# Designing a minibinder against a DUF305 protein

The target is a DUF305 domain-containing protein from Alphaproteobacteria, or possibly one domain of it. The site is a methionine-rich surface of helices and loops, and the binder is a helical protein of 91 residues.

Target sequence: MMGRGHGMPQGMSMPQAAAGGGMMGQDHAMPSGMNMPRTAFSEAEMSMHRAMMMATDVNTQRTWARKMIAHHRGAIAMSQALLESDAPDPEARRMAQAVVDTVTPEIAELESWLERHPA

Starting binder: DKIPEKDLRNYTNDIAGQLSFIRSYLSELAGSNPRARKLYKKQKRLAKEADAYAKAGDYEGFYKDKKLLKEIEALKEEFFDLMDYLRDQAR

A model of the two together, with the target as the first chain:
């Protein structure tokens, strides 16, 4: 029917690459993680989508900071799912651990900035 | 008093986009899922109210309509709760 936004619905800050659907009327198209069975990764994707939509603030800079925190937490959750999987490749383990180590202090910095710039 | 008009416009348009996103999912489900049908009716009402502000260019009025904003936040929470439930059923 009326499809919209192959991968880019309006108002969504994260691309919906998995949905990549046509215009708004692509009624069979399902966004990544929304209608899929629960897995470690689909859980992380759904949680991230929810958190990013709830992170709307009238102050644009605060919106950015809150959405970046949600994004980083999703990256941590996905990396932890790999680290908890059965016998991951050592190189993948190192990359997943590096993600966790890198974004954790970035989250703390963003949280500190938000505390110093209240709405 | 000091919210830049561009921020108010971005805020209003972002929320309108969120409502449109939610509607696309609910419209697919409303024919077969009573909970989705109920949320679909609520989404349409709230989107109409938000659209009225956007069409009037009254972005400050939208931001000050705290009752409407609270209802929209509740709709967003209910939507994700429904999506969560449907994912559990897909196991």
């Amino acid at each position: 029917m009326m499809g919209r936004g192959h991968g880019m619905p309006q108002g969504m800050s994260m691309p919906q690459a998995a949905a990549g659907g046509g215009m708004m009327g692509q009624d069979h198209a399902m966004p990544s993680g929304m209608n899929m069975p629960r897995t470690a990764f689909s859980e992380a994707e759904m949680s991230m989508h929810r958190a990013m939509m709830m992170a709307t603030d009238v102050n644009t800079q605060r919106t950015w900071a809150r959405k970046m925190i949600a994004h980083h937490r999703g990256a941590i959750a996905m990396s932890q799912a790999l680290l908890e999987s059965d016998a991951p490749d050592p190189e993948a383990r190192r990359m997943a651990q590096a993600v966790v180590d890198t974004v954790t202090p970035e989250i703390a910095e963003l949280e500190s900035w938000l505390e110093r710039h209240p709405a | 008093d000091k919210i830049p008009e561009k921020d108010l416009r971005n805020y209003t348009n972002d929320i309108a986009g969120q409502l449109s996103f939610i509607r696309s999912y609910l419209s697919e489900l409303a024919g077969s899922n009573p909970r989705a049908r109920k949320l679909y009716k609520k989404q349409k009402r709230l989107a109409k109210e938000a659209d009225a502000y956007a069409k009037a260019g009254d972005y400050e009025g939208f931001y000050k309509d705290k009752k409407l904003l609270k209802e929209i936040e509740a709709l967003k929470e209910e939507f994700f709760d429904l999506m969560d439930y449907l994912r559990d059923q897909a196991r």

The binder initially presents helices 1 and 4 to the target, with a little contact from helix 3. All structures and outcomes here are computed, and none has been tested experimentally.

Each candidate is built on, and compared with, the best design so far, called the template. Target residues are always identified as such; all others belong to the binder. The predicted pose often shifts between candidates, so contacts can change far from a substitution.

## 1. I3V+L8F+D88N

I3V+L8F+D88N seems not to matter for predicted binding. V3, in the opening loop, keeps the contact with target V58, which the larger F8 on helix 1 also reaches. On helix 4, N88 trades a salt bridge with target R38 for a hydrogen bond. Small gains and losses may cancel, and the starting design remains the template.

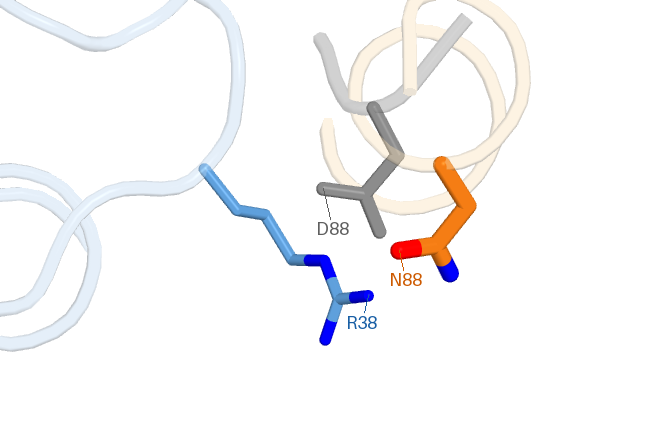
D88N beside target R38, with the old side chain gray, the new one orange and target residues blue. These views use one predicted model apiece and draw its polar contacts as dashes; the text follows the consensus of the predictions, so the two can differ.

## 2. Q18M+M83S+A90K

The predicted binding verdict on Q18M+M83S+A90K is that it worsens. On helix 1, M18 lies against target M53 and M54 but loses glutamine's hydrogen bond to target T56. On helix 4, S83 leaves target M34 and M46 for R50, and K90 moves from target P37 to R38. Lost methionine packing and neighboring positive charges are both plausible costs.

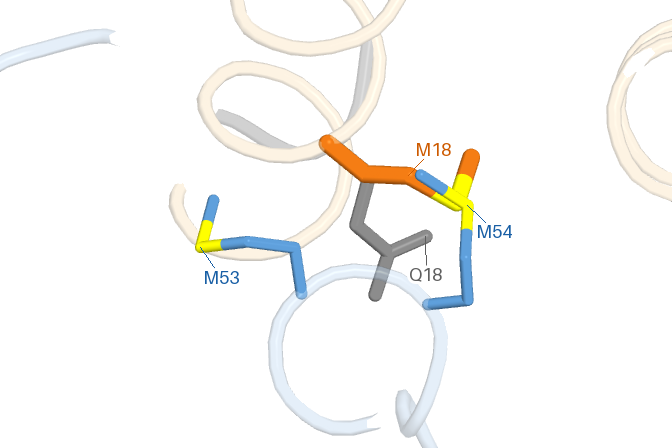
Q18M near target M53 and M54, with the old binder laid onto the new pose.

## 3. D7K+L8M+N10S

D7K+L8M+N10S is expected to weaken the complex greatly. All three lie early in helix 1, where D7 hydrogen-bonds to target T60 while L8 and N10 only graze the target. Lysine reverses the charge at position 7 and cannot accept that bond, which may matter, but the candidate has no reliable pose to inspect.

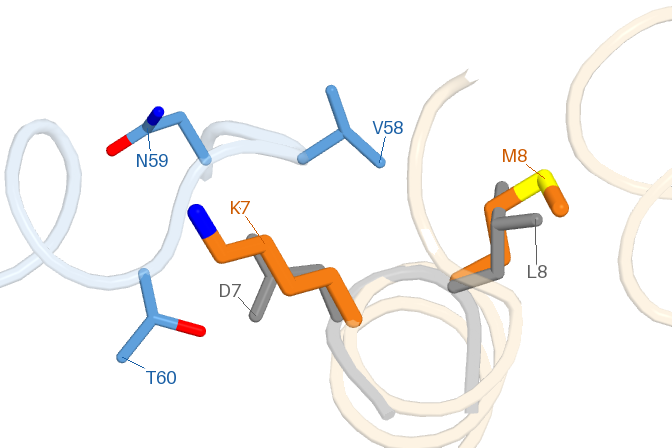
D7K and L8M near target V58, N59 and T60, with the variant laid onto the earlier pose.

## 4. D7H+D81Y+R87V

According to the prediction, D7H+D81Y+R87V makes the binder worse at holding the target. H7 rests against target N59 and T60 without the hydrogen bond. On helix 4, Y81 forfeits the salt bridge to target R50. V87 touches only target R38, whereas arginine also reached target M34, M36, S42, E43 and M46. Each substitution removes polar interactions, so any could contribute.

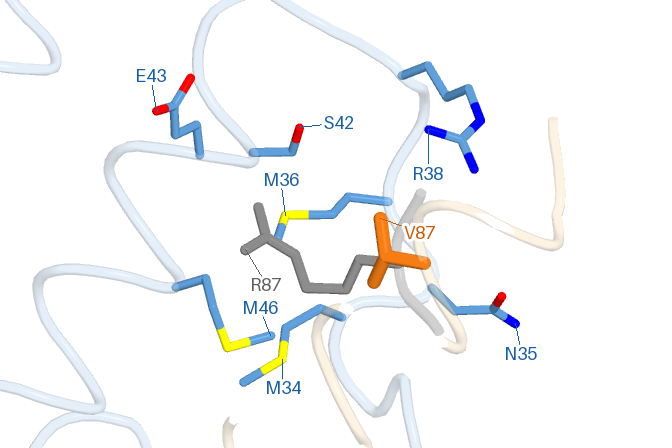
R87V amid target residues including M36, R38, S42, E43 and M46.

## 5. D84E

D84E seems to help predicted binding. On helix 4, D84 formed a salt bridge and a backbone hydrogen bond with target R38. Glutamate, one carbon longer, instead pairs with target R50 and lies against target M46. The extra reach apparently outweighs both the old contacts and the loss of R87's salt bridge to target E43. This candidate becomes the template.

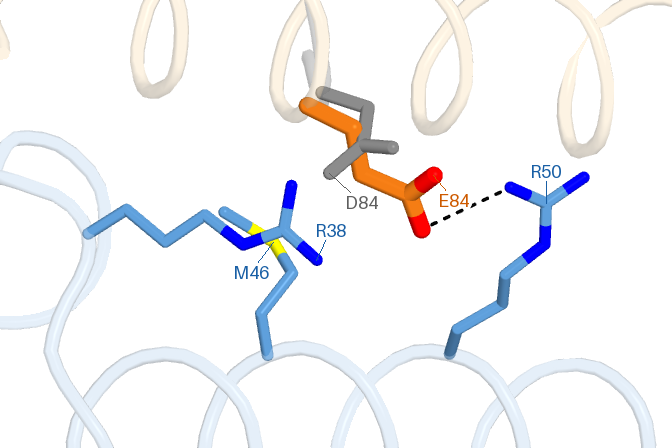
D84E with target R38, M46 and R50.

## 6. G17H+E77W+F80D

For G17H+E77W+F80D, the computed verdict is poorer binding. Position 17 makes no steady contact before or after. On helix 4, W77 loses glutamate's contacts with target R50 and M54. D80 gains a salt bridge to target R50 but gives up a phenyl ring nestled among target M34, M46, H49, R50 and M53. A charge pair probably cannot replace so much packing.

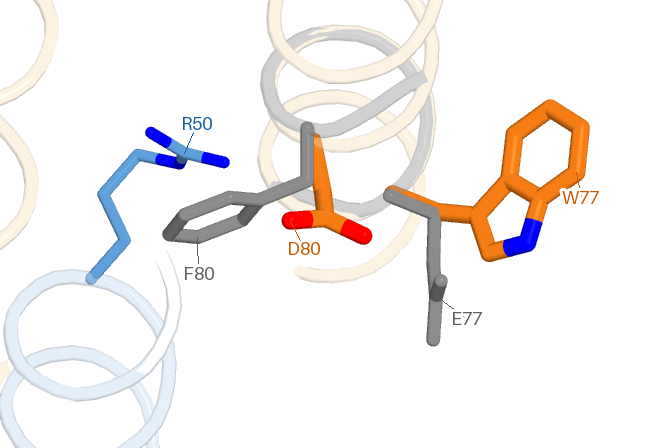
F80D and E77W near target R50, with the old binder laid onto the new pose.

## 7. A16I+K55N+K76I

A16I+K55N+K76I is expected to weaken the complex. Positions 16 and 55 stay clear of the target. On helix 4, I76 still meets target M53 and M54, but cannot donate lysine's hydrogen bond to the backbone of target M53. That loss is the most direct explanation, although the other substitutions could affect the fold.

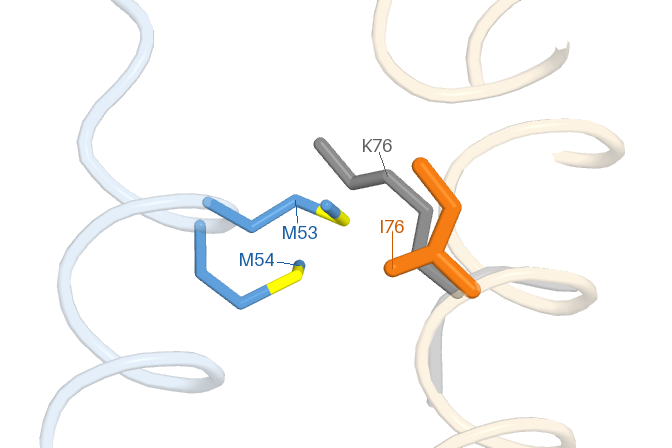
K76I beside target M53 and M54, with the old binder laid onto the new pose.

## 8. Y25H

The prediction has Y25H holding the target no better or worse. The smaller ring on helix 1 keeps contact with target P31 and M34 while losing target M30. Tyrosine's full size seems unnecessary against this loop, and the template is unchanged.

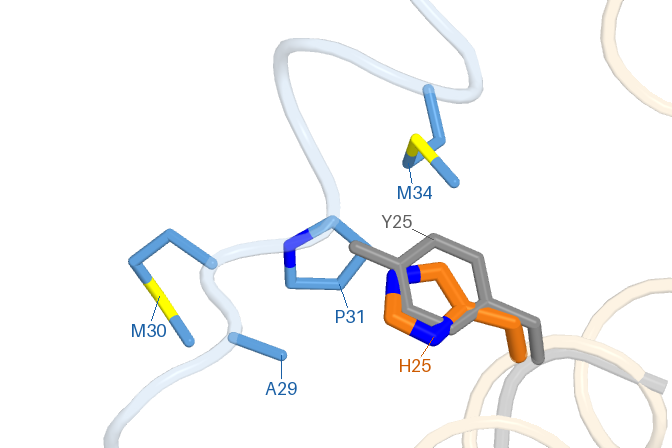
Y25H beside target A29, M30, P31 and M34.

## 9. Q18L+E28I+D81E

Q18L+E28I+D81E seems to hurt predicted binding badly. Leucine cannot make Q18's hydrogen bond to target T56. I28 replaces a helix 1 glutamate with no steady contact, and E81 lengthens an acid paired with target R50. No trustworthy pose emerges, so contacts cannot tell us which change matters.

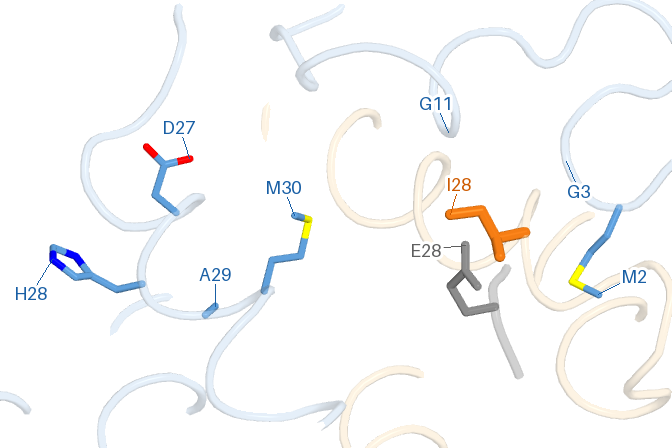
E28I with nearby target residues, including D27, H28, A29 and M30.

## 10. Q18D+R23F+R87L

The modelled verdict on Q18D+R23F+R87L is improved binding. D18 stays against target M53 without the bond to target T56, so that bond is evidently dispensable. Position 23 has no steady contact either way. L87 touches target R38 and S42, and removes a positive charge that sat close to target R38. Relieving this repulsion may help, but valine also removed the charge in candidate 4, and neither candidate isolates the effect. All three substitutions enter the template.

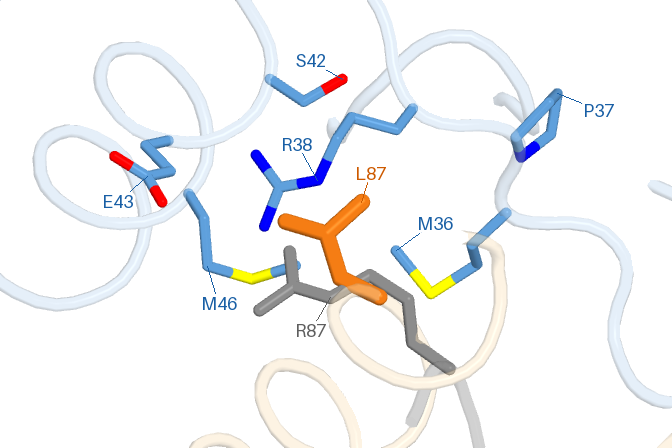
R87L among target M36, P37, R38, S42, E43 and M46.

## 11. F21Y+S24G+E77T

F21Y+S24G+E77T is expected to leave the complex about as strong. On helix 1, Y21 keeps the aromatic contact with target M53 and exchanges target M12 for M8, while position 24 remains out of contact. T77 only brushes target M54, which glutamate lay against. These positions appear tolerant, but the substitutions are not kept.

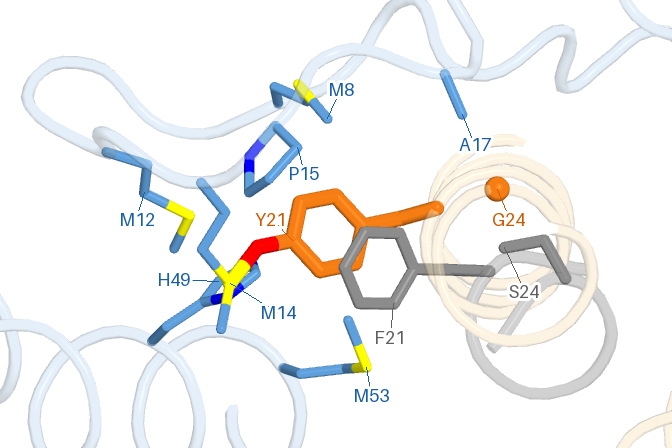
F21Y and S24G with nearby target residues, including M8, M12, H49 and M53.

## 12. K6Q+Y25H+E73T

According to the prediction, K6Q+Y25H+E73T improves the binder's hold. Position 6 makes no steady contact, and position 73 on helix 4 skims target M54 before and after. H25 meets target M30 where tyrosine met target M12, and M83 also gains target M30. Better seating of that loop may help, but Y25H alone was neutral on an earlier template, so the gain belongs to the set. This becomes the template.

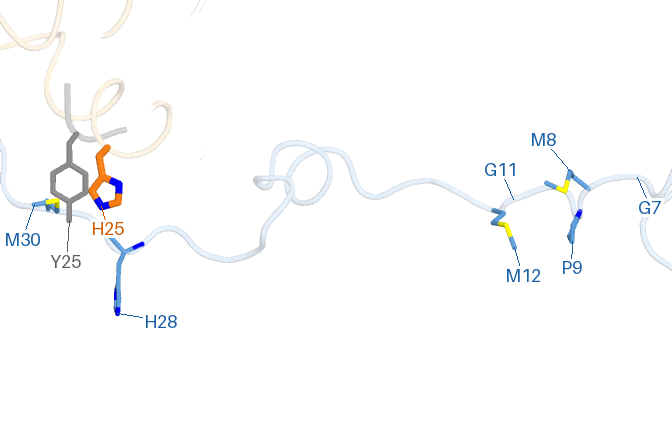
Y25H with nearby target residues, including M12, H28 and M30.

## 13. D7E+K76A+R91H

D7E+K76A+R91H appears to hurt predicted binding. The longer E7 loses the hydrogen bond to target T60. A76 retains target M54 but loses both packing and hydrogen bonding with target M53. At the binder's end, H91 gives up arginine's contact with target R38 and salt bridge to target E43. The losses at positions 7 and 76 echo earlier candidates, though neither is isolated.

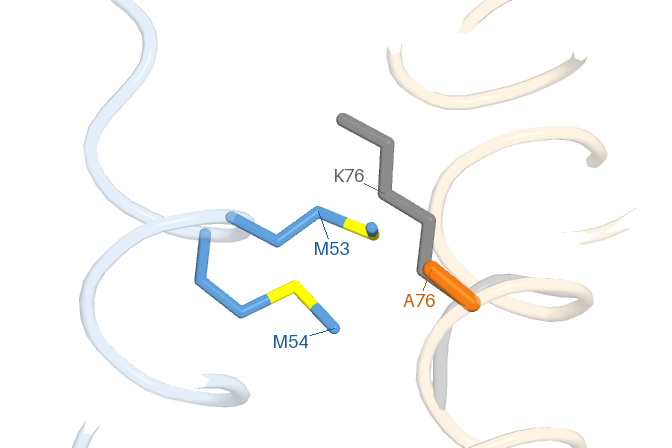
K76A beside target M53 and M54, with the old binder laid onto the new pose.

## 14. S24P

With S24P, predicted binding holds steady. Neither residue makes a lasting target contact, and a salt bridge appearing between D14 and target K67 brings no clear gain. Proline usually strains a helix, so this tolerance deserves caution. The template keeps serine.

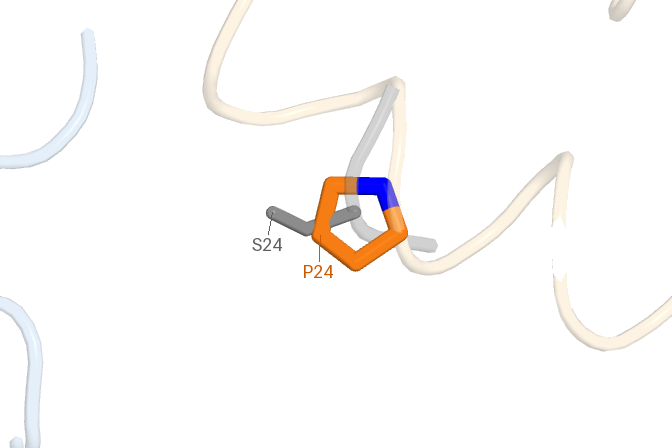
S24P with no target residue close enough to draw, and the old binder laid onto the new pose.

## 15. L8N+F21R+E28R

L8N+F21R+E28R is expected to leave the strength of the complex unchanged. Position 8 still only grazes target V58. R21 loses most of phenylalanine's contact with target M53, while R28 turns a like-charge encounter with target D27 into a salt bridge. Better charge matching may offset poorer packing, and the template stands.

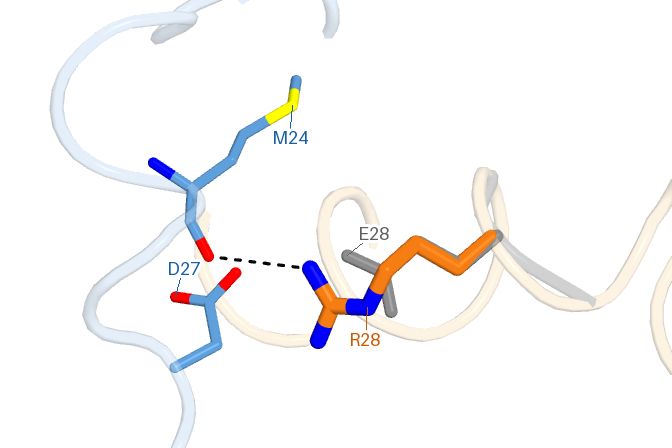
E28R near target M24 and D27, with the old binder laid onto the new pose.

## 16. D18G

The prediction finds D18G no better or worse at holding the target. Removing the side chain leaves only a glancing contact with target M53, and D14 pairs with target K67. Aspartate's own contact therefore seems to contribute little. The template retains D18.

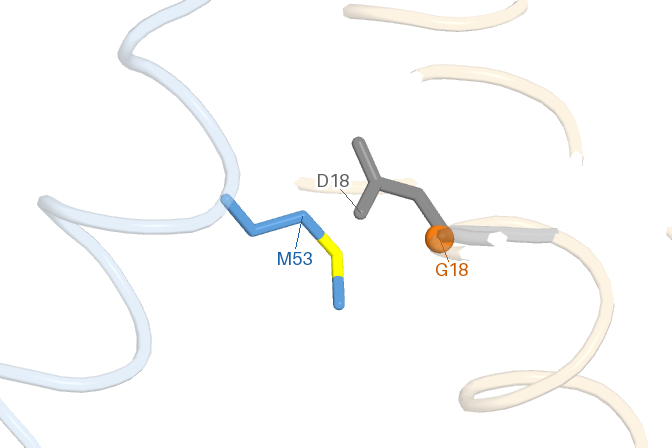
D18G beside target M53, with the old binder laid onto the new pose.

## 17. L29K+F80H+D81Y

L29K+F80H+D81Y seems to harm predicted binding. Position 29 on helix 1 stays marginal. H80 hydrogen-bonds to target H49 and still touches target R50 and M53, but no longer reaches target M46. Y81 loses its salt bridge to target R50, as does the unchanged E77. Both hydrophobic coverage and charge pairing probably suffer.

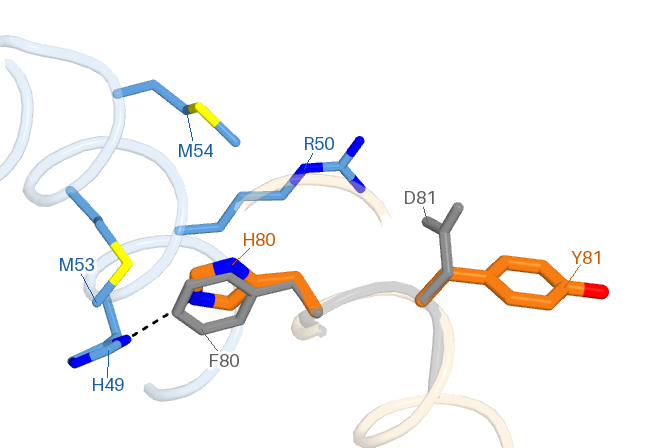
F80H and D81Y near target H49, R50, M53 and M54, with the old binder laid onto the new pose.

## 18. Y63K+F80V+L86S

The predicted verdict on Y63K+F80V+L86S is much worse binding. K63 on helix 3 still touches target V58, and S86 on helix 4 settles against target G33. V80 keeps target R50 and M53 but loses target M46 and H49, while E77 loses its salt bridge. Valine is probably too small here, although replacing Y63 and L86 could also disturb the binder's own packing.

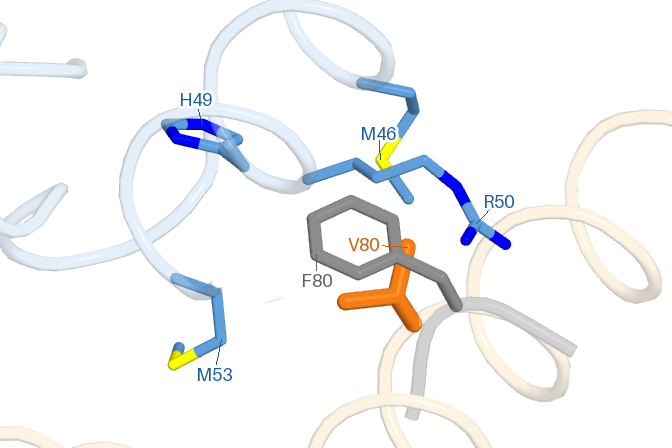
F80V beside target M46, H49, R50 and M53.

## The resulting design

The best design is candidate 12, which carries K6Q+Q18D+R23F+Y25H+E73T+D84E+R87L. It has a confidently modelled interface and is predicted to bind far better than the starting design.

Final binder: DKIPEQDLRNYTNDIAGDLSFIFSHLSELAGSNPRARKLYKKQKRLAKEADAYAKAGDYEGFYKDKKLLKEITALKEEFFDLMEYLLDQAR

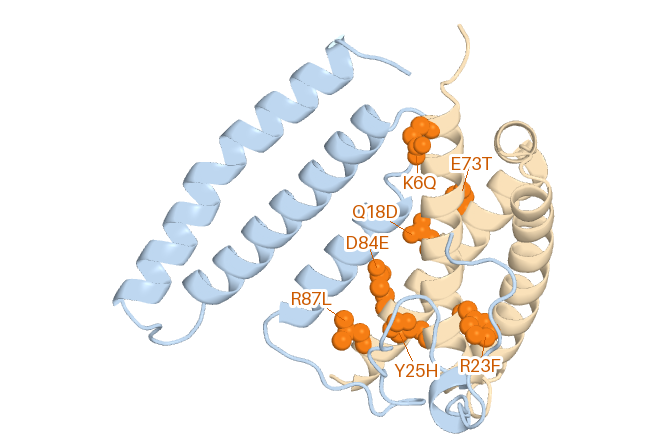
The final complex, with the target pale blue, the binder pale orange and side chains that differ from the start as orange spheres.

## What this target wants

The predictions favor a large hydrophobic ring at binder position 80, covering target M46, H49, R50 and M53. Around it they favor acids facing target R50: E77, D81 and especially E84, the only substitution to improve predicted binding on its own. Nearby, M83 meets target M30 and M46, and uncharged L87 lies beside target R38.

They also favor K76, which combines packing with a hydrogen bond to the backbone of target M53, and the short acid D7, which bonds to target T60. Every candidate replacing D7, K76, F80 or D81 fares worse, although each also carries other substitutions.

Binder positions 21, 24 and 25 look more forgiving. Position 18 accepts aspartate or glycine, whereas methionine and leucine there appear only in poorer candidates. The predictions argue against shrinking the central ring, stripping the acids from around target R50, or swapping well-placed polar side chains for hydrophobic ones merely because the target is rich in methionine.